Student: What chemical problem does this site on the co-chaperonin GroES pose for a nanobody?

Tutor: Its strands and loops mix hydrophobic side chains with charged ones and exposed backbone. A binder must cover the greasy parts while satisfying the polar groups beside them. Every structure and binding outcome here comes from computation, not experiment.

Student: The target sequence is: MNIKPLADRVLILPAPAEEKTIGGIIIPDTAKEKPLKGEVVAVGHGTKDEEMVLKVGDTVLYGKYAGTELEVEGTKYLIMRQSDVLAILG

The starting nanobody, numbered sequentially rather than by an antibody convention, is: QVQLQESGGGLVQAGGSLRLSCAVSGIAVNSAAMYWYRQAPGKQRELVAIILQFGHLIYADSAKGRFTISRDNTKNTVYLQMDNLKPEDTAVYYCNAYRARVDYWGQGTQVTVSS

Computed backbone of the complex, before any changes:
């Protein structure tokens, strides 16, 4: 099933569950609100006021509560506005 | 430096199969979004298939059910298996790596499907 984001929305695939650590160290609960990593799967066409700059294949950071979760054929995605994405990882 | 080299193209009769390969050096294939495109004479280049960094697959409507993209991280190679080929699949097929906002292109490989 194809999902085509409207306007300035993007479809994000959250990164696979990496180990609960970065570099082998368990992240404590005090790391609440840390950004999450995902990959852009689809993009909208933009609007007159919001040019689409994200591209399919971009690795991005987004906030824990950004977007709306949807599940298609067993895979969970997020759909959010481009402005809800915090950064493009290089 | 990043280099992509396609191979496996050729002449095949309709209904036949081909497997294209894209050998990559300079980056790991699982660190990039890997694409296959094709361009027929007189037409715009069009997307065929994508394997994203985390393994998500995307196919153009013209490829669904007949083509399969895959990768082998050990050989650092991306493949396009093309089955039930039709004359309209005749094109130059290009491999592309997209990483860190940069596109890297191979030279292309010709696929010709005769009726």
């Amino acid at each position: 099933m194809n999902i085509k984001p409207l306007a300035d929305r993007v479809l994000i695939l959250p990164a696979p569950a990496e180990e609960k650590t970065i570099g082998g160290i368990i992240i404590p609960d005090t790391a609440k609100e840390k950004p999450l990593k995902g990959e852009v799967v689809a993009v909208g066409h933009g609007t007159k006021d919001e040019e689409m700059v994200l591209k399919v294949g971009d690795t991005v950071l987004y906030g824990k509560y950004a977007g709306t979760e949807l599940e298609v054929e067993g895979t969970k995605y997020l759909i959010m506005r481009q402005s809800d994405v915090l950064a493009i990882l290089g | 430096q990043v280099q992509l080299q396609e191979s496996g193209g050729g002449l095949v009769q309709a209904g036949g199969s081909l497997r294209l390969s894209c050998a990559v050096s300079g980056i790991a294939v699982n660190s990039a979004a890997m694409y296959w495109y094709r361009q027929a004479p007189g037409k715009q280049r069009e997307l065929v298939a994508i394997i994203l960094q985390f393994g998500h697959l995307i196919y153009a409507d013209s490829a669904k059910g007949r083509f399969t993209i895959s990768r082998d991280n050990t050989k650092n190679t991306v493949y396009l298996q093309m089955d039930n080929l039709k004359p309209e699949d005749t094109a130059v097929y290009y491999c592309n790596a997209y990483r860190a906002r940069v596109d890297y292109w191979g030279q292309g490989t010709q696929v010709t499907v005769s009726s």

Is this binder improved by tyrosine 35 to glutamate, isoleucine 58 to alanine and tyrosine 98 to histidine?

Tutor: It appears not; predicted binding worsens greatly, with no reliable pose. In the starting design, our incumbent, Tyr35 hydrogen-bonds to the target's Val56 backbone and Tyr98 to its Asp58, while Ile58 only grazes the target. Losing those tyrosines may be the cost.

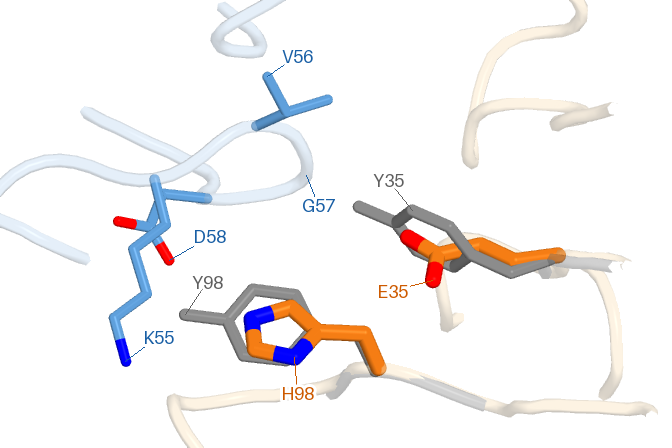
Binder tyrosine 98 to histidine and tyrosine 35 to glutamate, overlaid on the earlier pose, with old side chains gray, new ones orange and target Lys55 through Asp58 blue. Here and below, any dashes link polar atoms that lie close in one sampled model; only those that persist from model to model count as bonds in the text.

Student: Do isoleucine 50 to arginine, phenylalanine 54 to leucine and arginine 101 to glutamate weaken the interaction?

Tutor: Yes, sharply, in the prediction, and the pose becomes uncertain. Ile50 has little contact, but Phe54 covers target Ala15, Pro16 and Lys37 through Glu39. Arg101 forms a salt bridge with target Asp58, which glutamate would probably repel.

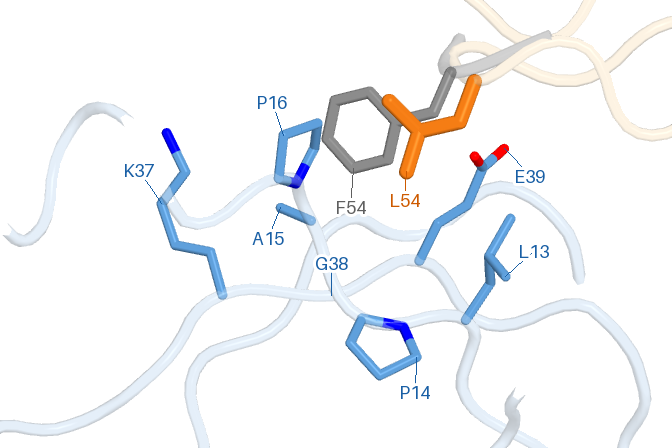
Phenylalanine 54 to leucine, near target Pro16 and Glu39.

Student: Tell me what tyrosine 35 to phenylalanine, phenylalanine 54 to leucine and tyrosine 98 to leucine do to affinity.

Tutor: They lower predicted affinity and leave the pose unresolved. Both hydrogen-bonding hydroxyls disappear along with the ring at 54, so the blame cannot be divided.

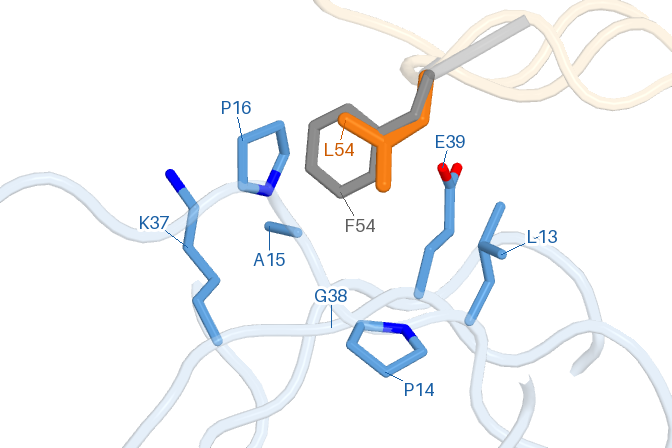
Phenylalanine 54 to leucine, beside target Ala15 and Lys37.

Student: Tell me if glutamine 53 to asparagine and arginine 101 to aspartate compromise binding.

Tutor: Yes, modelled binding is compromised. Asn53 keeps the backbone bond to target Glu39 but drops glutamine's bond to Thr59. Asp101 pairs with target Lys55, apparently a poor trade for arginine's contacts with target Asp58, Ile88 and the Val53 backbone.

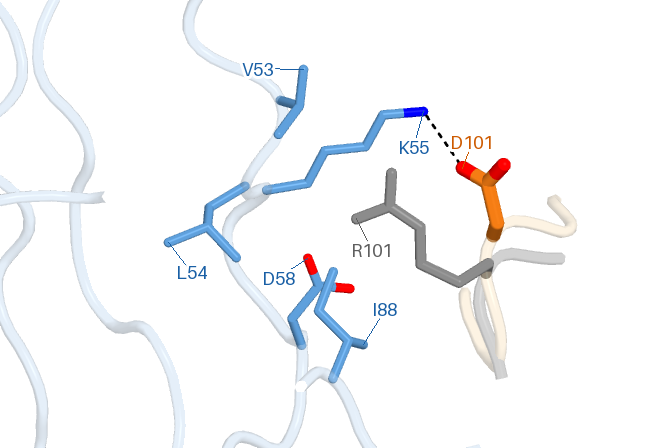
Arginine 101 to aspartate, with target Lys55, Asp58 and Ile88.

Student: Are tyrosine 35 to tryptophan, phenylalanine 54 to arginine and tyrosine 98 to phenylalanine likely to be harmful?

Tutor: Yes, they are predicted to be very harmful, with no dependable pose. Both hydroxyls go again, and a flexible cation replaces a flat packing ring; any of these could matter.

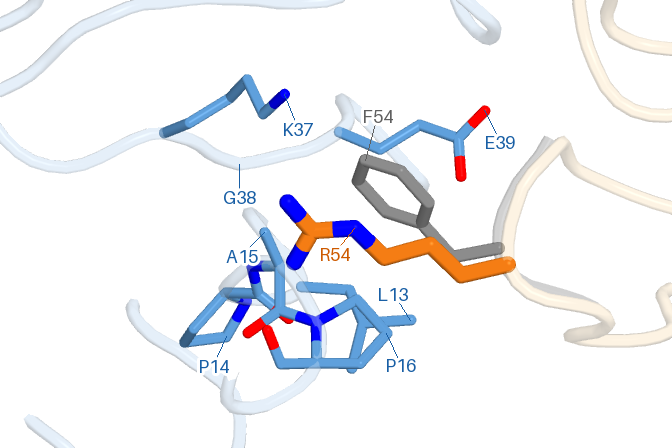
Phenylalanine 54 to arginine, overlaid on the earlier pose near target Pro16 and Glu39.

Student: What's the binding verdict on phenylalanine 54 to tyrosine?

Tutor: Favorable: stronger predicted binding, making this the incumbent. Tyr54 keeps the backbone bond to target Glu39 and, though it leaves Lys37, now packs against Leu13 and Pro14. That wider hydrophobic contact plausibly helps.

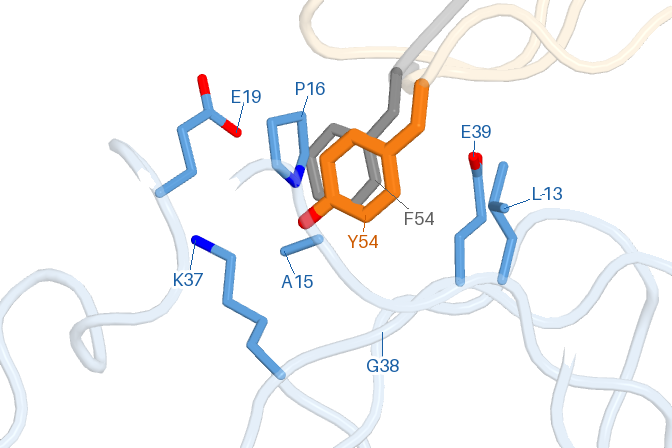
Phenylalanine 54 to tyrosine, among target Leu13, Pro16 and Glu39.

Student: Is the binder improved by alanine 33 to glycine and leucine 52 to isoleucine?

Tutor: It appears not; predicted binding is far worse and the placement unclear. Ala33 only brushes the target, while Leu52 rests on its Glu39, Val41 and Val56. Glycine may loosen CDR1, or isoleucine may fit badly.

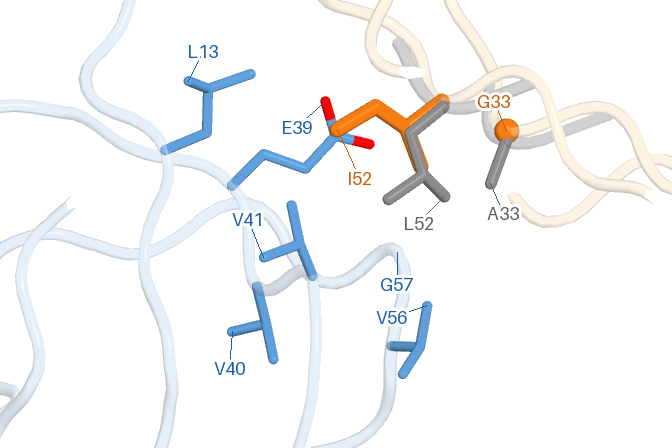
Leucine 52 to isoleucine and alanine 33 to glycine, near target Glu39, Val41 and Val56.

Student: Do leucine 52 to lysine and histidine 56 to leucine weaken the interaction?

Tutor: Yes, greatly in the model, which settles on no pose. Lysine would bring charge against the target's valines, and leucine cannot reproduce His56's hydrogen bond to target Tyr77.

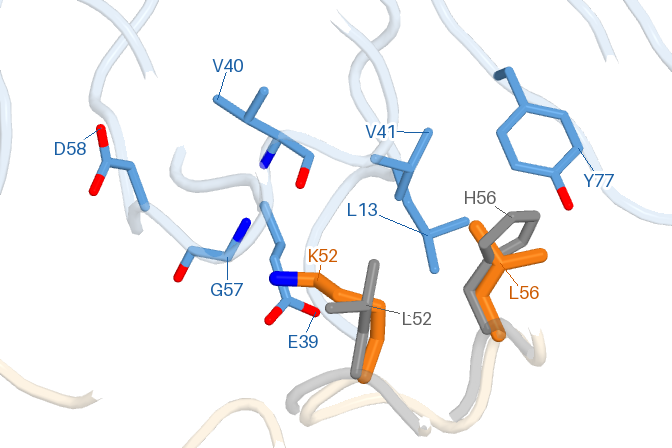
Leucine 52 to lysine and histidine 56 to leucine, overlaid on the earlier pose by target Val41 and Tyr77.

Student: Tell me what asparagine 30 to serine, glutamine 53 to lysine and tyrosine 54 to tryptophan do to affinity.

Tutor: They leave predicted affinity about unchanged, so the incumbent stays. Position 30 makes no lasting contact either way. Lys53 adds a bond to target Thr59, while Trp54 loses target Leu13 and Pro14, perhaps cancelling out.

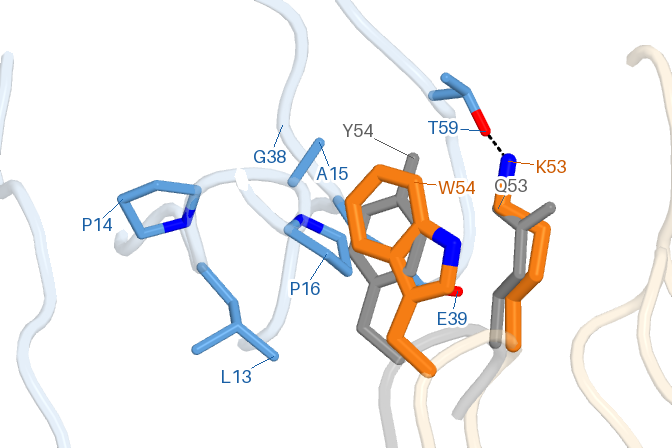
Tyrosine 54 to tryptophan and glutamine 53 to lysine, with target Pro16, Glu39 and Thr59.

Student: Tell me if alanine 100 to asparagine and arginine 101 to phenylalanine compromise binding.

Tutor: Yes, predicted binding is badly compromised. Asn100 loses most of alanine's contact with target Gly90. Phe101 retains target Ile88 but forfeits the salt bridge and backbone bond. Packing also shifts in CDR2.

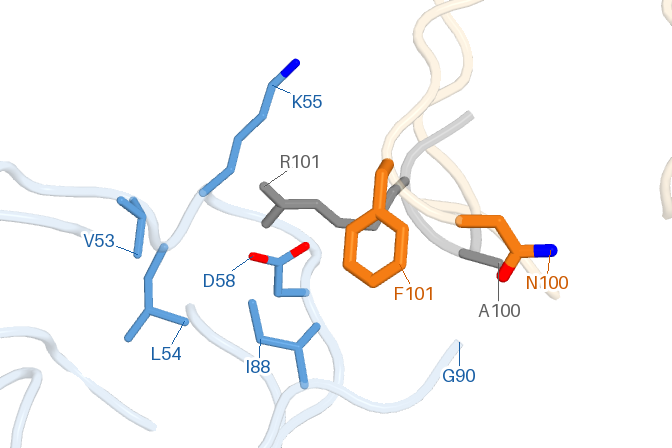
Arginine 101 to phenylalanine and alanine 100 to asparagine, near target Asp58, Ile88 and Gly90.

Student: Is arginine 101 to tyrosine likely to be harmful?

Tutor: Yes, likely harmful by prediction. Tyrosine preserves the target Val53 backbone bond and Ile88 packing, but not the Asp58 salt bridge. That suggests the charge matters, although Leu52 and Tyr54 also lose contacts.

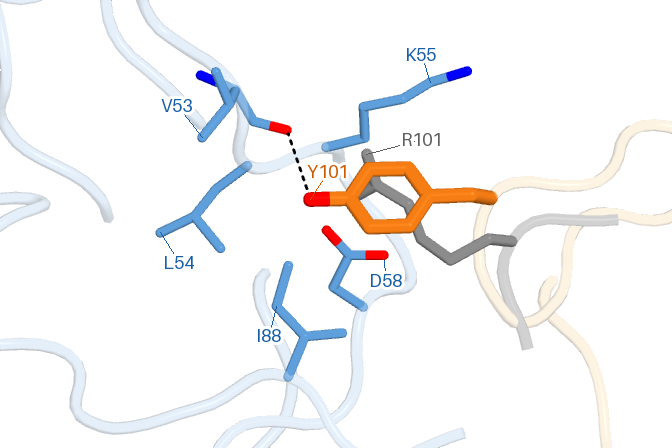
Arginine 101 to tyrosine, with target Val53, Asp58 and Ile88.

Student: What's the verdict on glutamine 53 to lysine alone?

Tutor: Indifferent: no real predicted change, and it isn't kept. Lysine adds a salt bridge to target Glu19 and a bond to Thr59. Exposed polar pairs may gain little over contact with water.

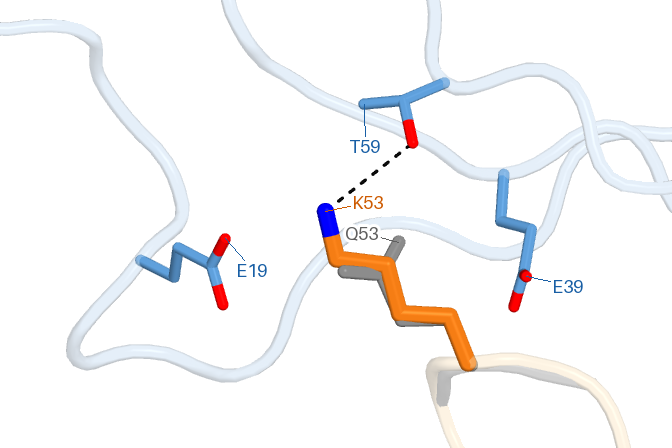
Glutamine 53 to lysine, among target Glu19, Glu39 and Thr59.

Student: Is the binder improved by leucine 52 to histidine, tyrosine 54 to isoleucine and arginine 101 to tyrosine?

Tutor: It appears not; modelled binding falls steeply, without a trustworthy pose. Tyr101 is already costly alone, and polarity at 52 or the missing ring at 54 probably compounds it.

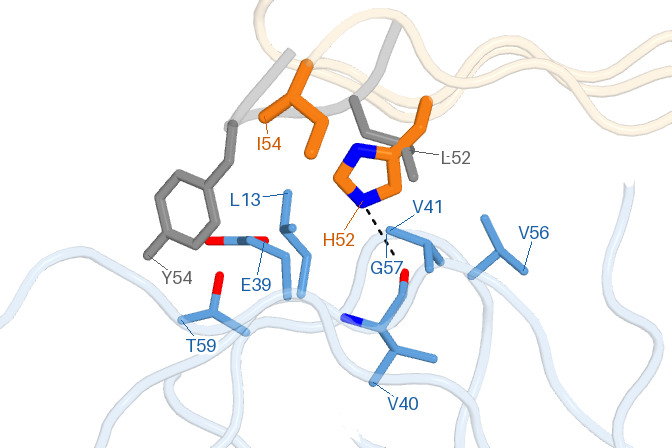
Tyrosine 54 to isoleucine and leucine 52 to histidine, near target Glu39 and Val41.

Student: Do isoleucine 50 to tyrosine, leucine 52 to valine and isoleucine 58 to tyrosine weaken the interaction?

Tutor: No, the predicted interaction tightens greatly, and this design becomes the incumbent. Where Ile50 merely grazes, Tyr50 covers target Val41 and Val56 and hydrogen-bonds to the Val41 backbone. The smaller Val52 gives up target Val56, perhaps making room, and the binder's Tyr35 and Tyr98 now pack there too. Binder Tyr58 and the Tyr59 backbone reach target Asn2. The three mutations share the credit.

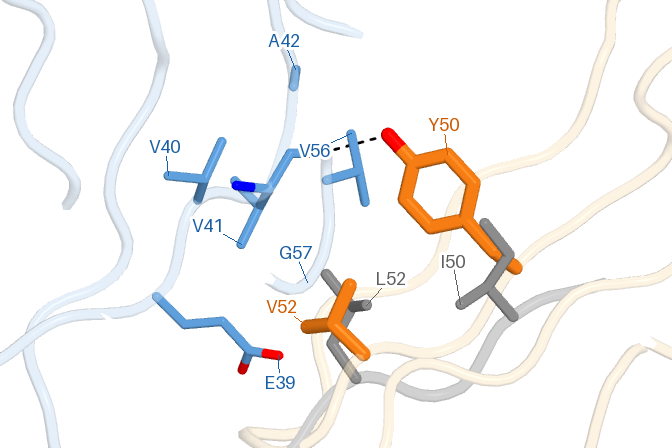
Leucine 52 to valine and isoleucine 50 to tyrosine, with target Glu39, Val41 and Val56.

Student: Tell me what glutamine 53 to lysine and tyrosine 54 to tryptophan do to affinity now.

Tutor: They raise predicted affinity, so both join the incumbent. Lys53 packs on target Glu39 and bonds to Thr59; Trp54 trades target Leu13 for Glu19 and Lys37. This pair was neutral earlier, alongside Ser30, so its benefit may depend on the reshaped CDR2.

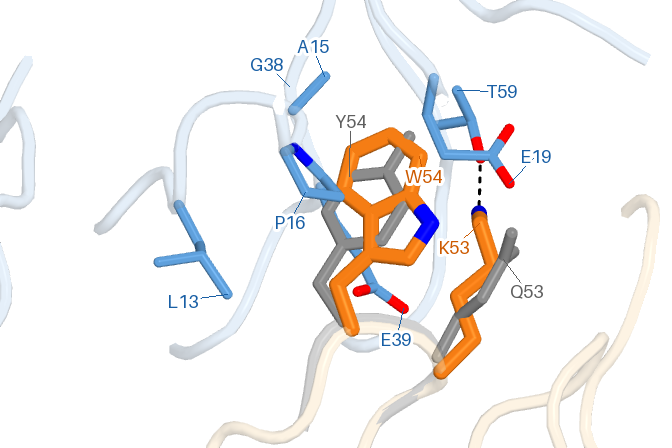
Tyrosine 54 to tryptophan and glutamine 53 to lysine, among target Glu19, Glu39 and Thr59.

Student: Tell me if lysine 53 to histidine, tryptophan 54 to isoleucine and tyrosine 98 to glutamine compromise binding.

Tutor: Yes, severely in the prediction, with no convincing pose. Lysine's bond to target Thr59 is at risk, and two broad packing rings vanish, including the one over target Lys55 through Asp58.

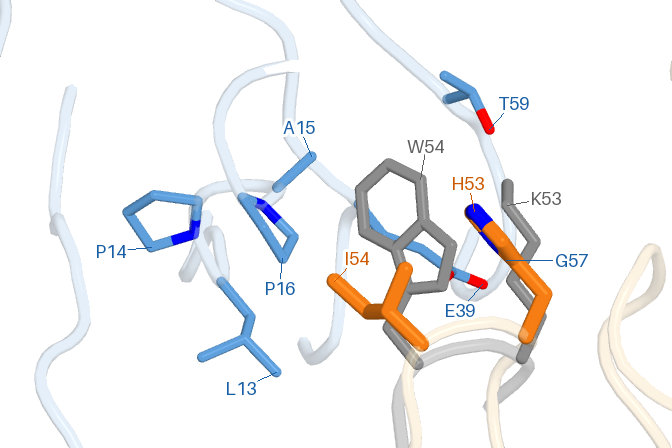
Tryptophan 54 to isoleucine and lysine 53 to histidine, near target Pro16, Glu39 and Thr59.

Student: Are tyrosine 50 to lysine, tyrosine 59 to phenylalanine and aspartate 103 to asparagine likely to be harmful?

Tutor: Yes, they are expected to be very harmful. Phe59 keeps the backbone bond to target Asn2, and position 103 has no steady contact. Suspicion falls on Lys50, which stops packing on target Val41.

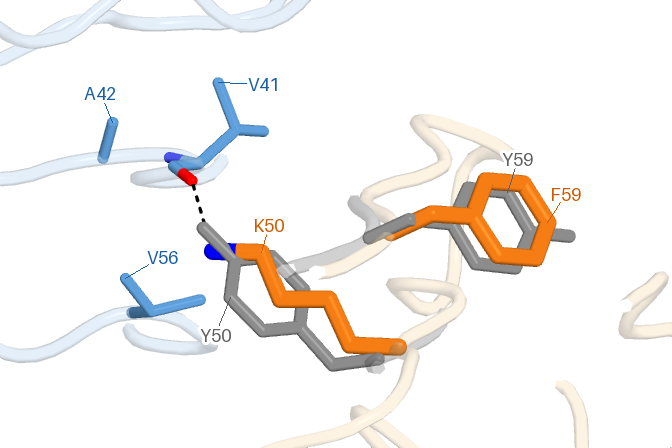
Tyrosine 50 to lysine and tyrosine 59 to phenylalanine, with target Val41, Ala42 and Val56.

Student: What's the verdict on tyrosine 50 to lysine alone?

Tutor: Unfavorable: much weaker predicted binding, so this mutation suffices. Lysine still bonds to the target's Val41 backbone and touches Val56, but loses the Val41 packing. The hydrogen bond apparently cannot make up for a charge replacing the ring.

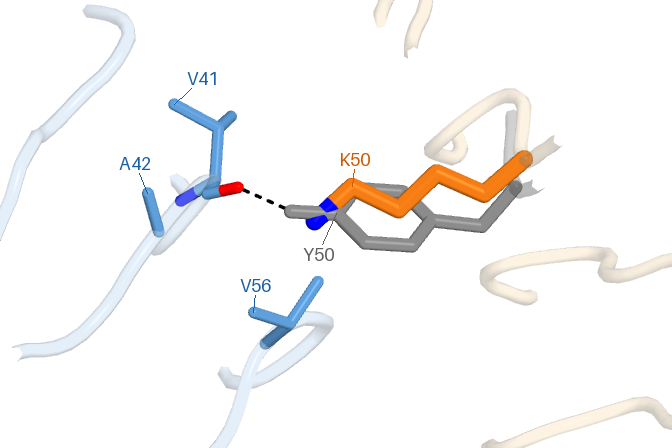
Tyrosine 50 to lysine, beside target Val41, Ala42 and Val56.

Student: Which design is best overall?

Tutor: The incumbent, with Tyr50, Val52, Lys53, Trp54 and Tyr58. Its modelled interface is confident, and it is predicted to bind far better than the start. Its sequence is: QVQLQESGGGLVQAGGSLRLSCAVSGIAVNSAAMYWYRQAPGKQRELVAYIVKWGHLYYADSAKGRFTISRDNTKNTVYLQMDNLKPEDTAVYYCNAYRARVDYWGQGTQVTVSS

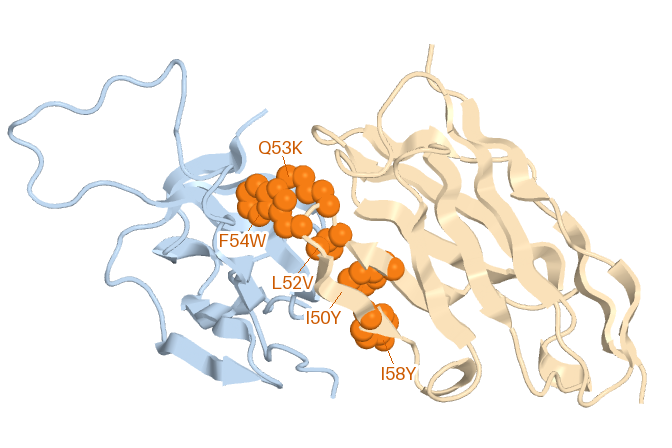
The final complex, target pale blue and binder pale orange, with side chains changed from the start as orange spheres.

Student: What does this target want from a binder?

Tutor: The predictions favor aromatic rings that also satisfy polar groups. At binder position 50, that means tyrosine over target Val41 and Val56, accompanied by a small hydrophobe at 52 and tyrosine at 58. Position 54 suits a large aromatic against target Ala15, Pro16 and Glu39, with lysine or glutamine at 53. Arg101 supplies a positive charge for target Asp58. Tyr35, His56 and Tyr98 hydrogen-bond to the target's Val56 backbone, Tyr77 and Asp58 respectively and seem worth keeping, though none is changed alone.

The predictions most directly disfavor lysine at 50 and giving up arginine at 101. Non-aromatic residues at 54 and polar ones at 52 also look risky, but appear only in combinations.